Q: The target is the Pca operon regulatory protein from Burkholderiales: MHEGVRAPLYASSSGKLVLAFLDAKELEEYLARVELRPIARRSVRSVGELHRQVLSVRAEGVAYSQDEFTNGVVGFSAPVFNVHLKMIACLGLAVPTSIFEPKKLALTKLLKATAQAVTGRISSSTRVP

The starting antibody Fv, with its heavy chain (HC) and light chain (LC) each numbered sequentially, is: VH: QVQLVQSGAEVKKPGSSVKVSCKASGYTSRFHVISWVRQAPGQGLEYLGYIFPHFDIINYNEKFKGRVTITADKSTSTAYMELSSLRSEDTAVYYCARHDVLQYESDGFDVWGQGTMVTVSS VL: DVVMTQSPLSLPVTLGQPASISCRSSQSLVDSDGDTELNWFQQRPGQSPRRLIYKASNRSSGVPDRFSGSGSGTDFTLKISRVEAEDVGVYYCMQKYSTTRTFGQGTKLEIK

Predicted structure:
Amino acid sequence: MHEGVRAPLYASSSGKLVLAFLDAKELEEYLARVELRPIARRSVRSVGELHRQVLSVRAEGVAYSQDEFTNGVVGFSAPVFNVHLKMIACLGLAVPTSIFEPKKLALTKLLKATAQAVTGRISSSTRVP
Amino acid sequence: QVQLVQSGAEVKKPGSSVKVSCKASGYTSRFHVISWVRQAPGQGLEYLGYIFPHFDIINYNEKFKGRVTITADKSTSTAYMELSSLRSEDTAVYYCARHDVLQYESDGFDVWGQGTMVTVSS
Amino acid sequence: DVVMTQSPLSLPVTLGQPASISCRSSQSLVDSDGDTELNWFQQRPGQSPRRLIYKASNRSSGVPDRFSGSGSGTDFTLKISRVEAEDVGVYYCMQKYSTTRTFGQGTKLEIK
């Protein structure tokens, strides 16, 4: 049962996006203390693998959770920034794996464009959070 | 080792446009923001706008909206600033500066380009 | 736009003596996380600006410890404990609290 359960940072797309935006010291501290528990079929099982996934999130600008928190589900997330260029939110979607795989490029492009538009609205405001 | 190298000096006539480039090297991440600042001779610093290329986020100083265009080419790690409808008061040194959002200490304008002199004269 | 006001605009100083530069903003620069969005820059003659201080009080890497920043809300100070010949130049504060970053007018530091 996953209703009302919060995903660990290493298992959700939004969590991995948070990890990708930690500074080097913060990320090192997290990786040193994290206890990786397998939650779903593709859950990360080693700190080395998690670190490689975080680097991939940084390279792509989007995070995925593909059968890592809930079997048969793909979550994907893109960052939203404030005027100080701090990440203040994750814009995320979750879809069945069968829908995601043939539409990965289109869905990812739509998510990133939507996150960019949200950031643009924040930047056009005269008050920052 | 991060360096920002800008294109060379330009002399322009009023009413024309100028496009200044800023090439980055030595990056440790893809999460850099390039800001543009100008300085007229004997004057202070004036912000023009920024681009965050990885996420296609662009912001402009309202004073220059409609005349300034900021773009980037991710494949060459190069940002561009184009100023149109040039006037004599646009004569200035144009700087780029960066912010790497993954480095806490990079909190705004920690590396600057060498500057590009743009002279607008009839 | 957030207006940044520096004083003095011209600052002659004797070598080895302290110097102090004031910067005032037209509104608070403290964001919702408690960070103060105020940076200080030095521009030596003929050079690009160099960042000295970020978030009001944090010294940038490679900046000598004789430079310090302080202040709260709207009033900020850059201090040089002992001025050296290499400190000649123009000093700027900048706010990045709002989307449109703005600079103070600059303070020209000269050796008497």
């Amino acid at each position: 049962m996953h209703e009302g359960v919060r995903a660990p940072l290493y298992a959700s797309s939004s969590g991995k996006l948070v990890l990708a935006f930690l500074d080097a010291k913060e990320l090192e501290e997290y990786l040193a203390r994290v206890e990786l528990r397998p939650i779903a079929r593709r859950s990360v099982r080693s700190v080395g693998e998690l670190h490689r996934q975080v680097l991939s999130v940084r390279a792509e600008g989007v995070a995925y959770s593909q059968d890592e928190f809930t079997n048969g589900v793909v979550g994907f997330s893109a960052p939203v920034f404030n005027v100080h260029l701090k990440m203040i939110a994750c814009l995320g979607l979750a879809v069945p794996t069968s829908i995601f795989e043939p539409k990965k490029l289109a869905l990812t492009k739509l998510l990133k464009a939507t996150a960019q538009a949200v950031t643009g609205r924040i930047s056009s405001s005269t008050r920052v959070p | 080792q991060v360096q920002l190298v800008q294109s060379g000096a330009e002399v322009k006539k009023p009413g024309s446009s100028v496009k200044v480039s800023c090439k980055a090297s030595g990056y440790t991440s893809r999460f850099h923001v390039i800001s543009w600042v100008r300085q007229a001779p004997g004057q202070g610093l004036e912000y023009l706008g920024y681009i965050f290329p990885h996420f296609d986020i662009i912001n402009y100083n309202e004073k220059f909206k409609g005349r300034v265009t900021i773009t980037a080419d991710k494949s060459t790690s190069t940002a561009y600033m184009e100023l149109s409808s040039l006037r004599s008061e646009d004569t200035a040194v144009y700087y780029c500066a960066r912010h790497d959002v993954l480095q806490y200490e990079s909190d705004g304008f920690d590396v600057w380009g060498q500057g590009t002199m743009v002279t607008v004269s009839s | 736009d957030v207006v940044m006001t520096q004083s003095p605009l011209s600052l002659p100083v004797t070598l080895g003596q302290p110097a102090s530069i004031s910067c005032r903003s037209s509104q608070s620069l403290v964001d919702s996380d408690g960070d103060t969005e105020l940076n200080w820059f030095q521009q030596r003659p003929g050079q690009s600006p160099r960042r000295l201080i970020y978030k009001a009080s944090n010294r940038s890497s490679g900046v000598p410890d004789r430079f310090s920043g302080s202040g709260s809300g709207t009033d900020f100070t850059l201090k040089i404990s002992r001025v050296e010949a290499e400190d000649v130049g123009v000093y700027y504060c900048m706010q990045k609290y709002s989307t449109t970053r703005t600079f103070g007018q600059g303070t020209k530091l000269e050796i008497k």

A: Every structure and every verdict on binding here comes from a computed prediction of the interface, not from a measurement.

Q: What happens with asparagine in place of LC Lys96, a CDR-L3 residue whose backbone hydrogen-bonds to target His84?

A: Predicted affinity rises sharply, and this variant becomes the current lead. The backbone bond stays, and HC Phe52 gains contact with target Leu85 as HC His99 loses it. LC Glu37 loses its salt bridge to target Lys86, and LC Thr99 its hydrogen bond to target Ser123. These contacts hardly explain the gain, though a compact, neutral amide may fit here better than a long, positive side chain.

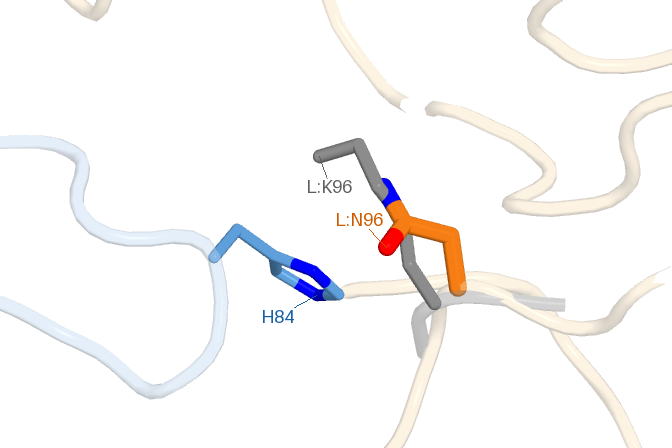
Asparagine (orange) in place of LC Lys96 (gray), with target His84 (blue). In every panel, a dashed line is a polar contact in that particular model; the text counts only contacts that most of the models share.

Q: HC Leu102, in CDR-H3, rests against target Phe21 and Arg58. How does valine in its place fare?

A: Predicted binding is reduced. Valine keeps Phe21 but loses Arg58, the binder shifts, and HC His54 loses its hydrogen bond to the Arg58 backbone. Leucine's extra length probably lets it span both target residues.

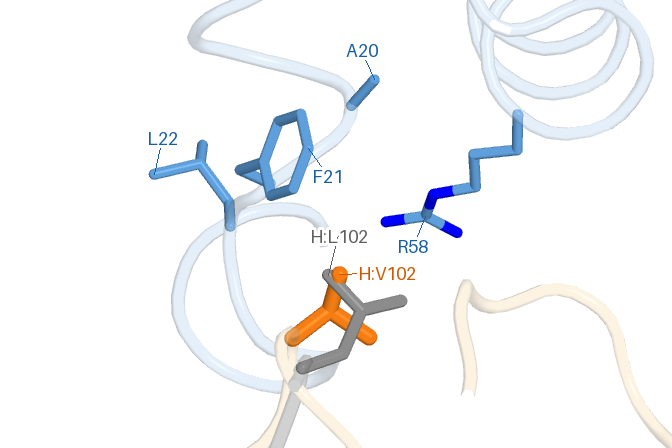
Valine in place of HC Leu102, with target Ala20, Phe21, Leu22 and Arg58.

Q: What about tryptophan in place of LC Tyr97, which only grazes target Val83 and His84 in the current lead?

A: Predicted binding is essentially unchanged, so tyrosine stays. The tryptophan's backbone hydrogen-bonds to target His84, and LC Thr99 settles against target Val83. Either aromatic ring seems acceptable, with no evident reward for the larger one.

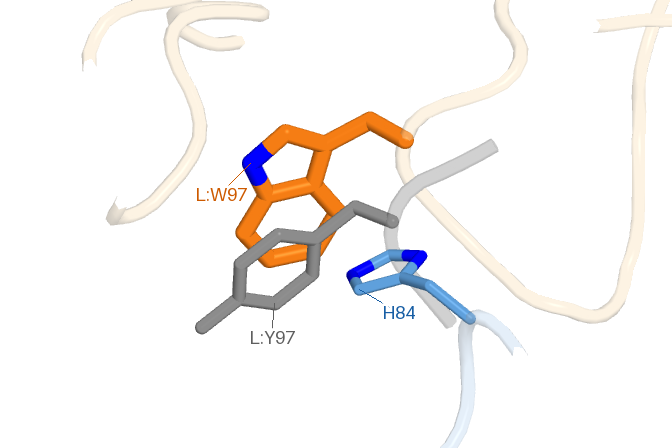
Tryptophan in place of LC Tyr97, with target His84.

Q: And serine in place of LC Asn96, which holds the backbone hydrogen bond to target His84?

A: This variant is less likely to bind, by the model. Serine only brushes His84, and the bond from HC His54 to target Arg58 also disappears. Since position 96 bonds through its backbone, asparagine may help by supporting the loop's shape in a way the smaller serine cannot.

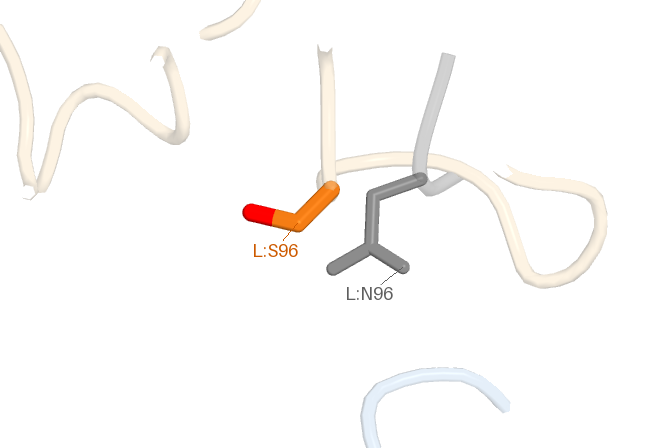
Serine in place of LC Asn96, with no target residue near enough to be drawn.

Q: In CDR-H2, HC Phe52 lies against target Phe81 and Leu85. What does isoleucine in its place do?

A: Predicted affinity falls steeply, and the model cannot place the binder reliably. Isoleucine is also hydrophobic, so this patch probably favors the flat shape and reach of a ring over a branched side chain.

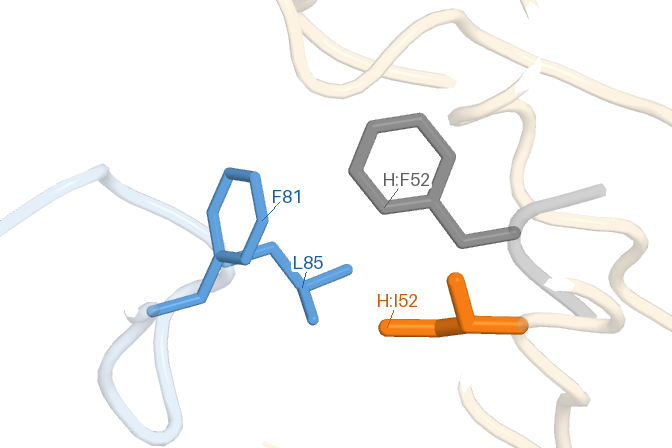
Isoleucine in place of HC Phe52, with target Phe81 and Leu85.

Q: How about methionine in place of HC Val33, the CDR-H1 residue touching target Leu85?

A: The edit is predicted to be very harmful. No dependable arrangement of the complex emerges, so new contacts cannot be described. A plausible reason is that compact valine fills a small space beside Leu85 that the longer methionine overcrowds.

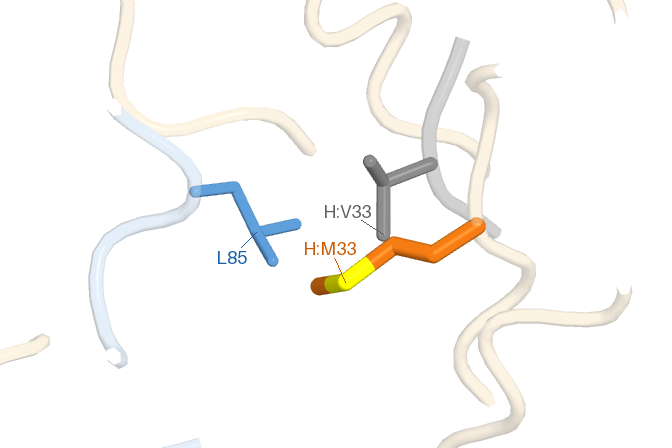
Methionine in place of HC Val33, with target Leu85.

Q: HC Asn59, in CDR-H2, has no consistent contact with the target. What comes of aspartate in its place?

A: Predicted affinity is lower. Aspartate forms a salt bridge with target Arg127, and HC His54 gains a hydrogen bond to the backbone of target Gly61, so the contacts do not explain the decline. Stripping water from the new charge might cost more than the bridge returns.

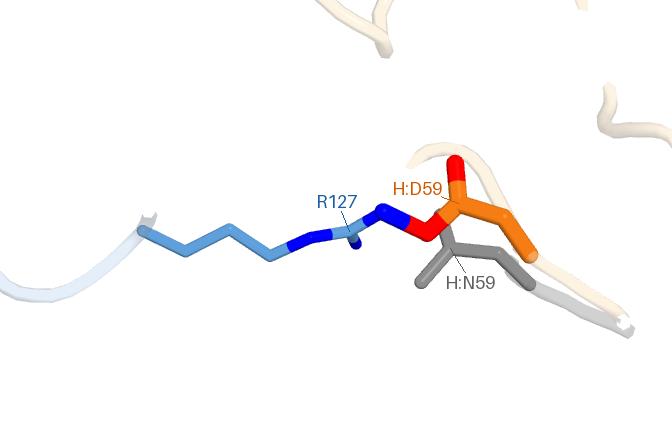
Aspartate in place of HC Asn59, with target Arg127.

Q: What about leucine in place of HC Phe55, whose ring sits among target Phe21, Gly61, Pro79 and Phe81?

A: By the model, this variant is far less likely to bind. Its position on the target becomes uncertain. The broad CDR-H2 ring probably fills a nonpolar hollow between the target's phenylalanines, which leucine covers less completely and without aromatic contacts.

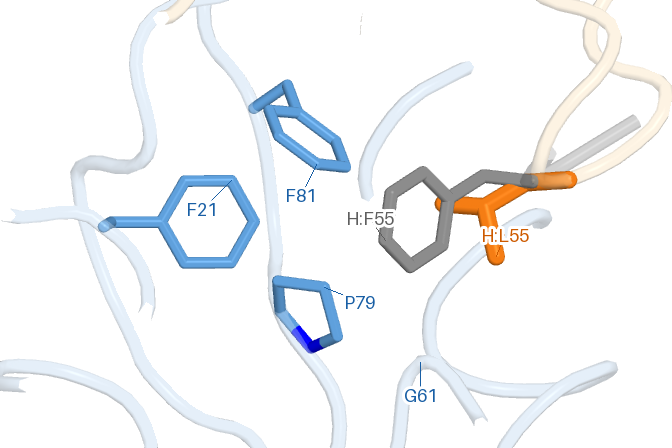
Leucine in place of HC Phe55, overlaid on the current lead's pose, with target Phe21, Gly61, Pro79 and Phe81.

Q: How does threonine fare in place of HC Asn59, the residue with no regular target partner?

A: Predicted binding is greatly reduced. Threonine finds no lasting partner either, while LC Glu37 regains its salt bridge to target Lys86, leaving the loss unexplained. Taken with the aspartate variant, this suggests that asparagine's neutral amide supports the local structure of the binder.

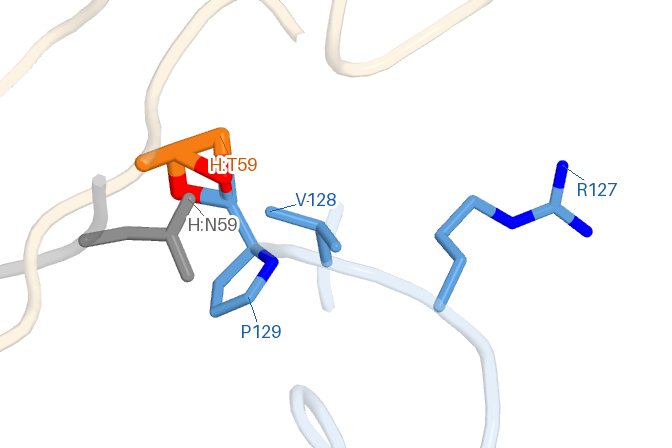
Threonine in place of HC Asn59, with target Arg127, Val128 and Pro129.

Q: What follows from aspartate in place of LC Asn96, with its backbone bond to target His84?

A: Predicted affinity is much lower, and the model settles on no trustworthy complex. Aspartate has nearly the shape of asparagine, which points to charge as the likely problem. Among lysine, serine, aspartate and asparagine, the predictions favor the neutral amide, and the current lead keeps it.

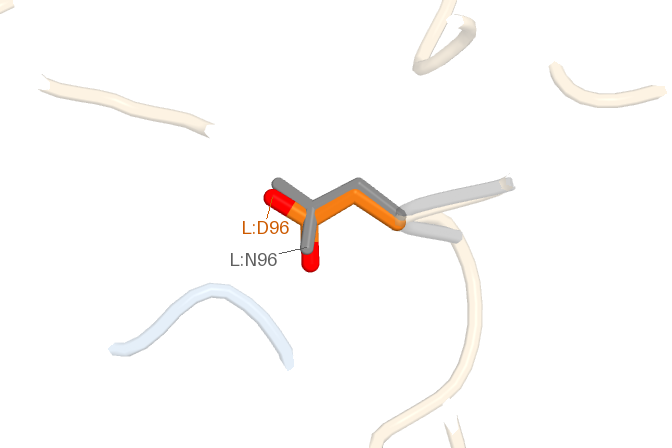
Aspartate in place of LC Asn96, overlaid on the current lead's pose, with no target residue close enough to show.

Q: LC Thr99, in CDR-L3, lightly contacts target Val83 and Ser123. What does asparagine in its place do?

A: It is predicted to be harmful. Asparagine sits more closely against Val83, so the contacts offer no clear cause. Threonine's branched side chain may be better at maintaining the loop's conformation.

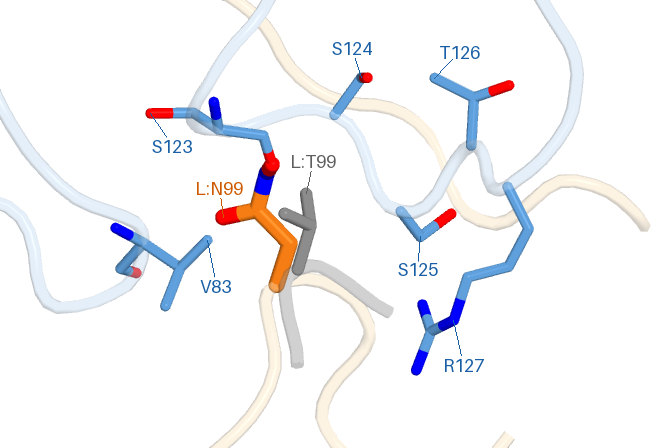
Asparagine in place of LC Thr99, with target Val83 and Ser123 through Arg127.

Q: And glycine in place of neighboring LC Ser98, which makes no persistent target contact?

A: Predicted affinity falls. Glycine skims target Val83 and His84, while HC His54 bonds to the backbone of target Gly61, HC Ile57 meets target Leu85, and LC Thr99 presses on target Val83. These additions do not account for the result. Glycine may loosen the loop, making it costlier to order on binding.

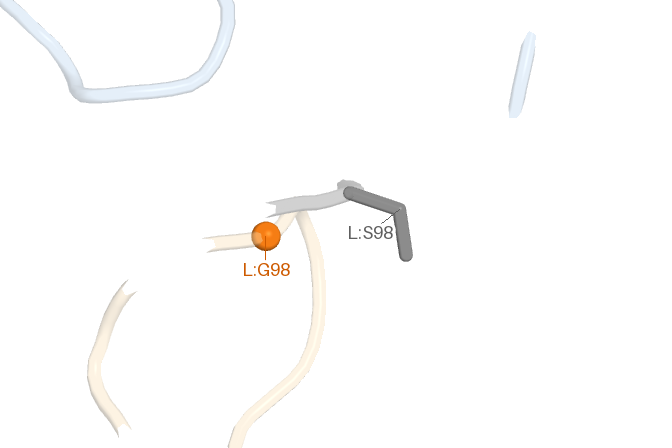
Glycine in place of LC Ser98, with no target residue within drawing range.

Q: HC Tyr50, in CDR-H2, leans on target Leu85. What happens with alanine in its place?

A: The variant is much less likely to bind, by the model, and its placement is unresolved. Removing the ring probably takes away a wall of the enclosure that HC Tyr50, Val33 and Phe52 form around target Leu85.

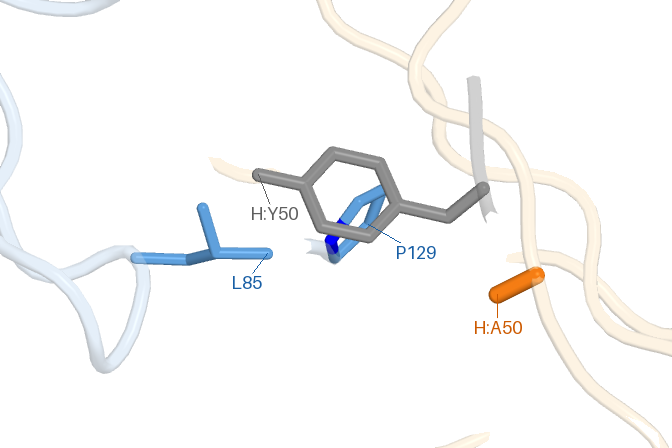
Alanine in place of HC Tyr50, with target Leu85 and Pro129.

Q: What about valine in place of HC His54, which hydrogen-bonds from CDR-H2 to the backbone of target Arg58?

A: Predicted binding is greatly improved, and the edit joins LC Asn96 in the current lead. Valine trades the hydrogen bond for light contacts with target Arg58, Ala59, Glu60, Gly61 and Lys112, while HC Ile57 loses contact with target Thr119. The contacts alone do not explain so large a gain. A small nonpolar side chain may sit more easily at the end of this target helix than a polar ring.

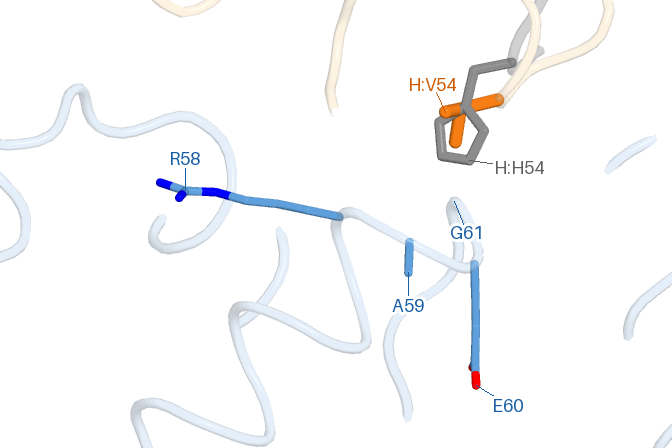
Valine in place of HC His54, with target Arg58, Ala59, Glu60 and Gly61.

Q: LC Glu37, in CDR-L1, just reaches target His84 in the current lead. How does tyrosine in its place fare?

A: Predicted affinity is higher, so this variant becomes the current lead. Tyrosine lies against His84 and hydrogen-bonds to target Lys86, and LC Lys55 no longer sits close to that like charge. The ring probably supplies packing that glutamate lacks, while its hydroxyl offers the lysine a polar partner. Reduced repulsion may also contribute.

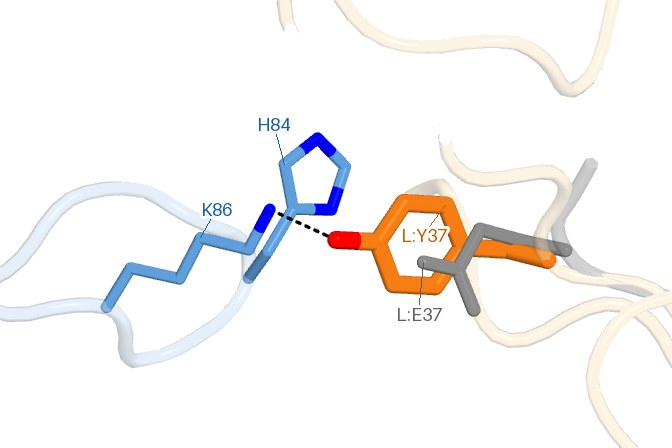
Tyrosine in place of LC Glu37, with target His84 and Lys86.

Q: What does asparagine do in place of HC Asp56, whose backbone hydrogen-bonds to target Gln116?

A: Predicted binding is reduced, and aspartate stays. The backbone bond survives, so the contacts leave the cause open. The negative charge may help through longer-range attraction or by stabilizing the CDR-H2 turn.

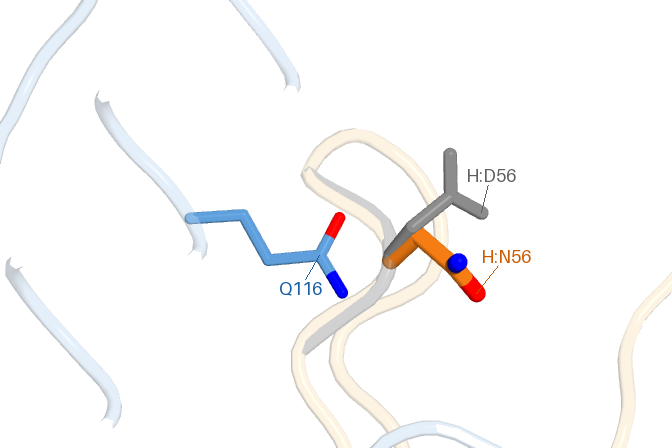
Asparagine in place of HC Asp56, with target Gln116.

Q: Which variant ranks highest overall?

A: It has asparagine in place of LC Lys96, valine in place of HC His54 and tyrosine in place of LC Glu37. Its predicted affinity is far higher than the starting design's, and its interface is modelled with confidence.

Its sequence is: VH: QVQLVQSGAEVKKPGSSVKVSCKASGYTSRFHVISWVRQAPGQGLEYLGYIFPVFDIINYNEKFKGRVTITADKSTSTAYMELSSLRSEDTAVYYCARHDVLQYESDGFDVWGQGTMVTVSS VL: DVVMTQSPLSLPVTLGQPASISCRSSQSLVDSDGDTYLNWFQQRPGQSPRRLIYKASNRSSGVPDRFSGSGSGTDFTLKISRVEAEDVGVYYCMQNYSTTRTFGQGTKLEIK

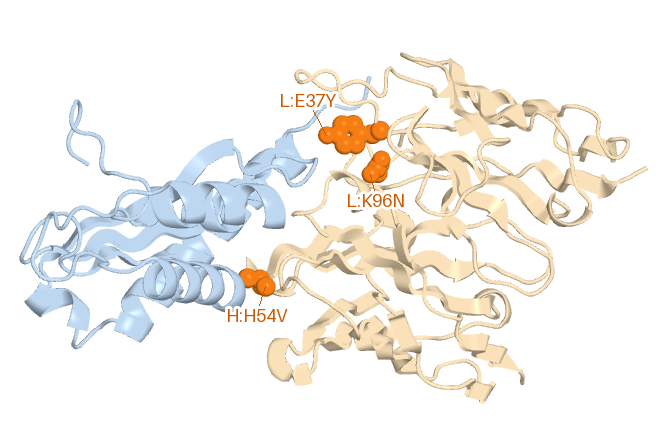
The whole final complex, with the target pale blue, the binder pale orange and the side chains that differ from the start as orange spheres.

Q: What does this target want from a binder?

A: The predictions favor a closely fitted hydrophobic center on the heavy chain. That means aromatic HC Phe55 among target Phe21, Pro79 and Phe81, with the rings of HC Tyr50 and Phe52 and compact HC Val33 around target Leu85. HC Phe31 and Leu102 cover target Phe21 and Arg58, where leucine's reach seems to matter, and small, nonpolar valine is preferred to histidine at HC 54.

On the light chain, the favored design meets the target's His84 to Lys86 loop with rings and acids. LC Tyr37 and Tyr97 contact target His84, with tryptophan predicted to be harmless at LC 97. Target Lys86 takes a hydrogen bond from LC Tyr37 and salt bridges from LC Asp31, Asp33 and Asp35, though no variant tests those aspartates.

The predictions also favor asparagine at LC 96 and HC 59, aspartate at HC 56, serine at LC 98 and threonine at LC 99, possibly for loop support. They argue against removing the central rings, lengthening HC 33, putting either charge at LC 96, or judging an edit only by the contacts it adds.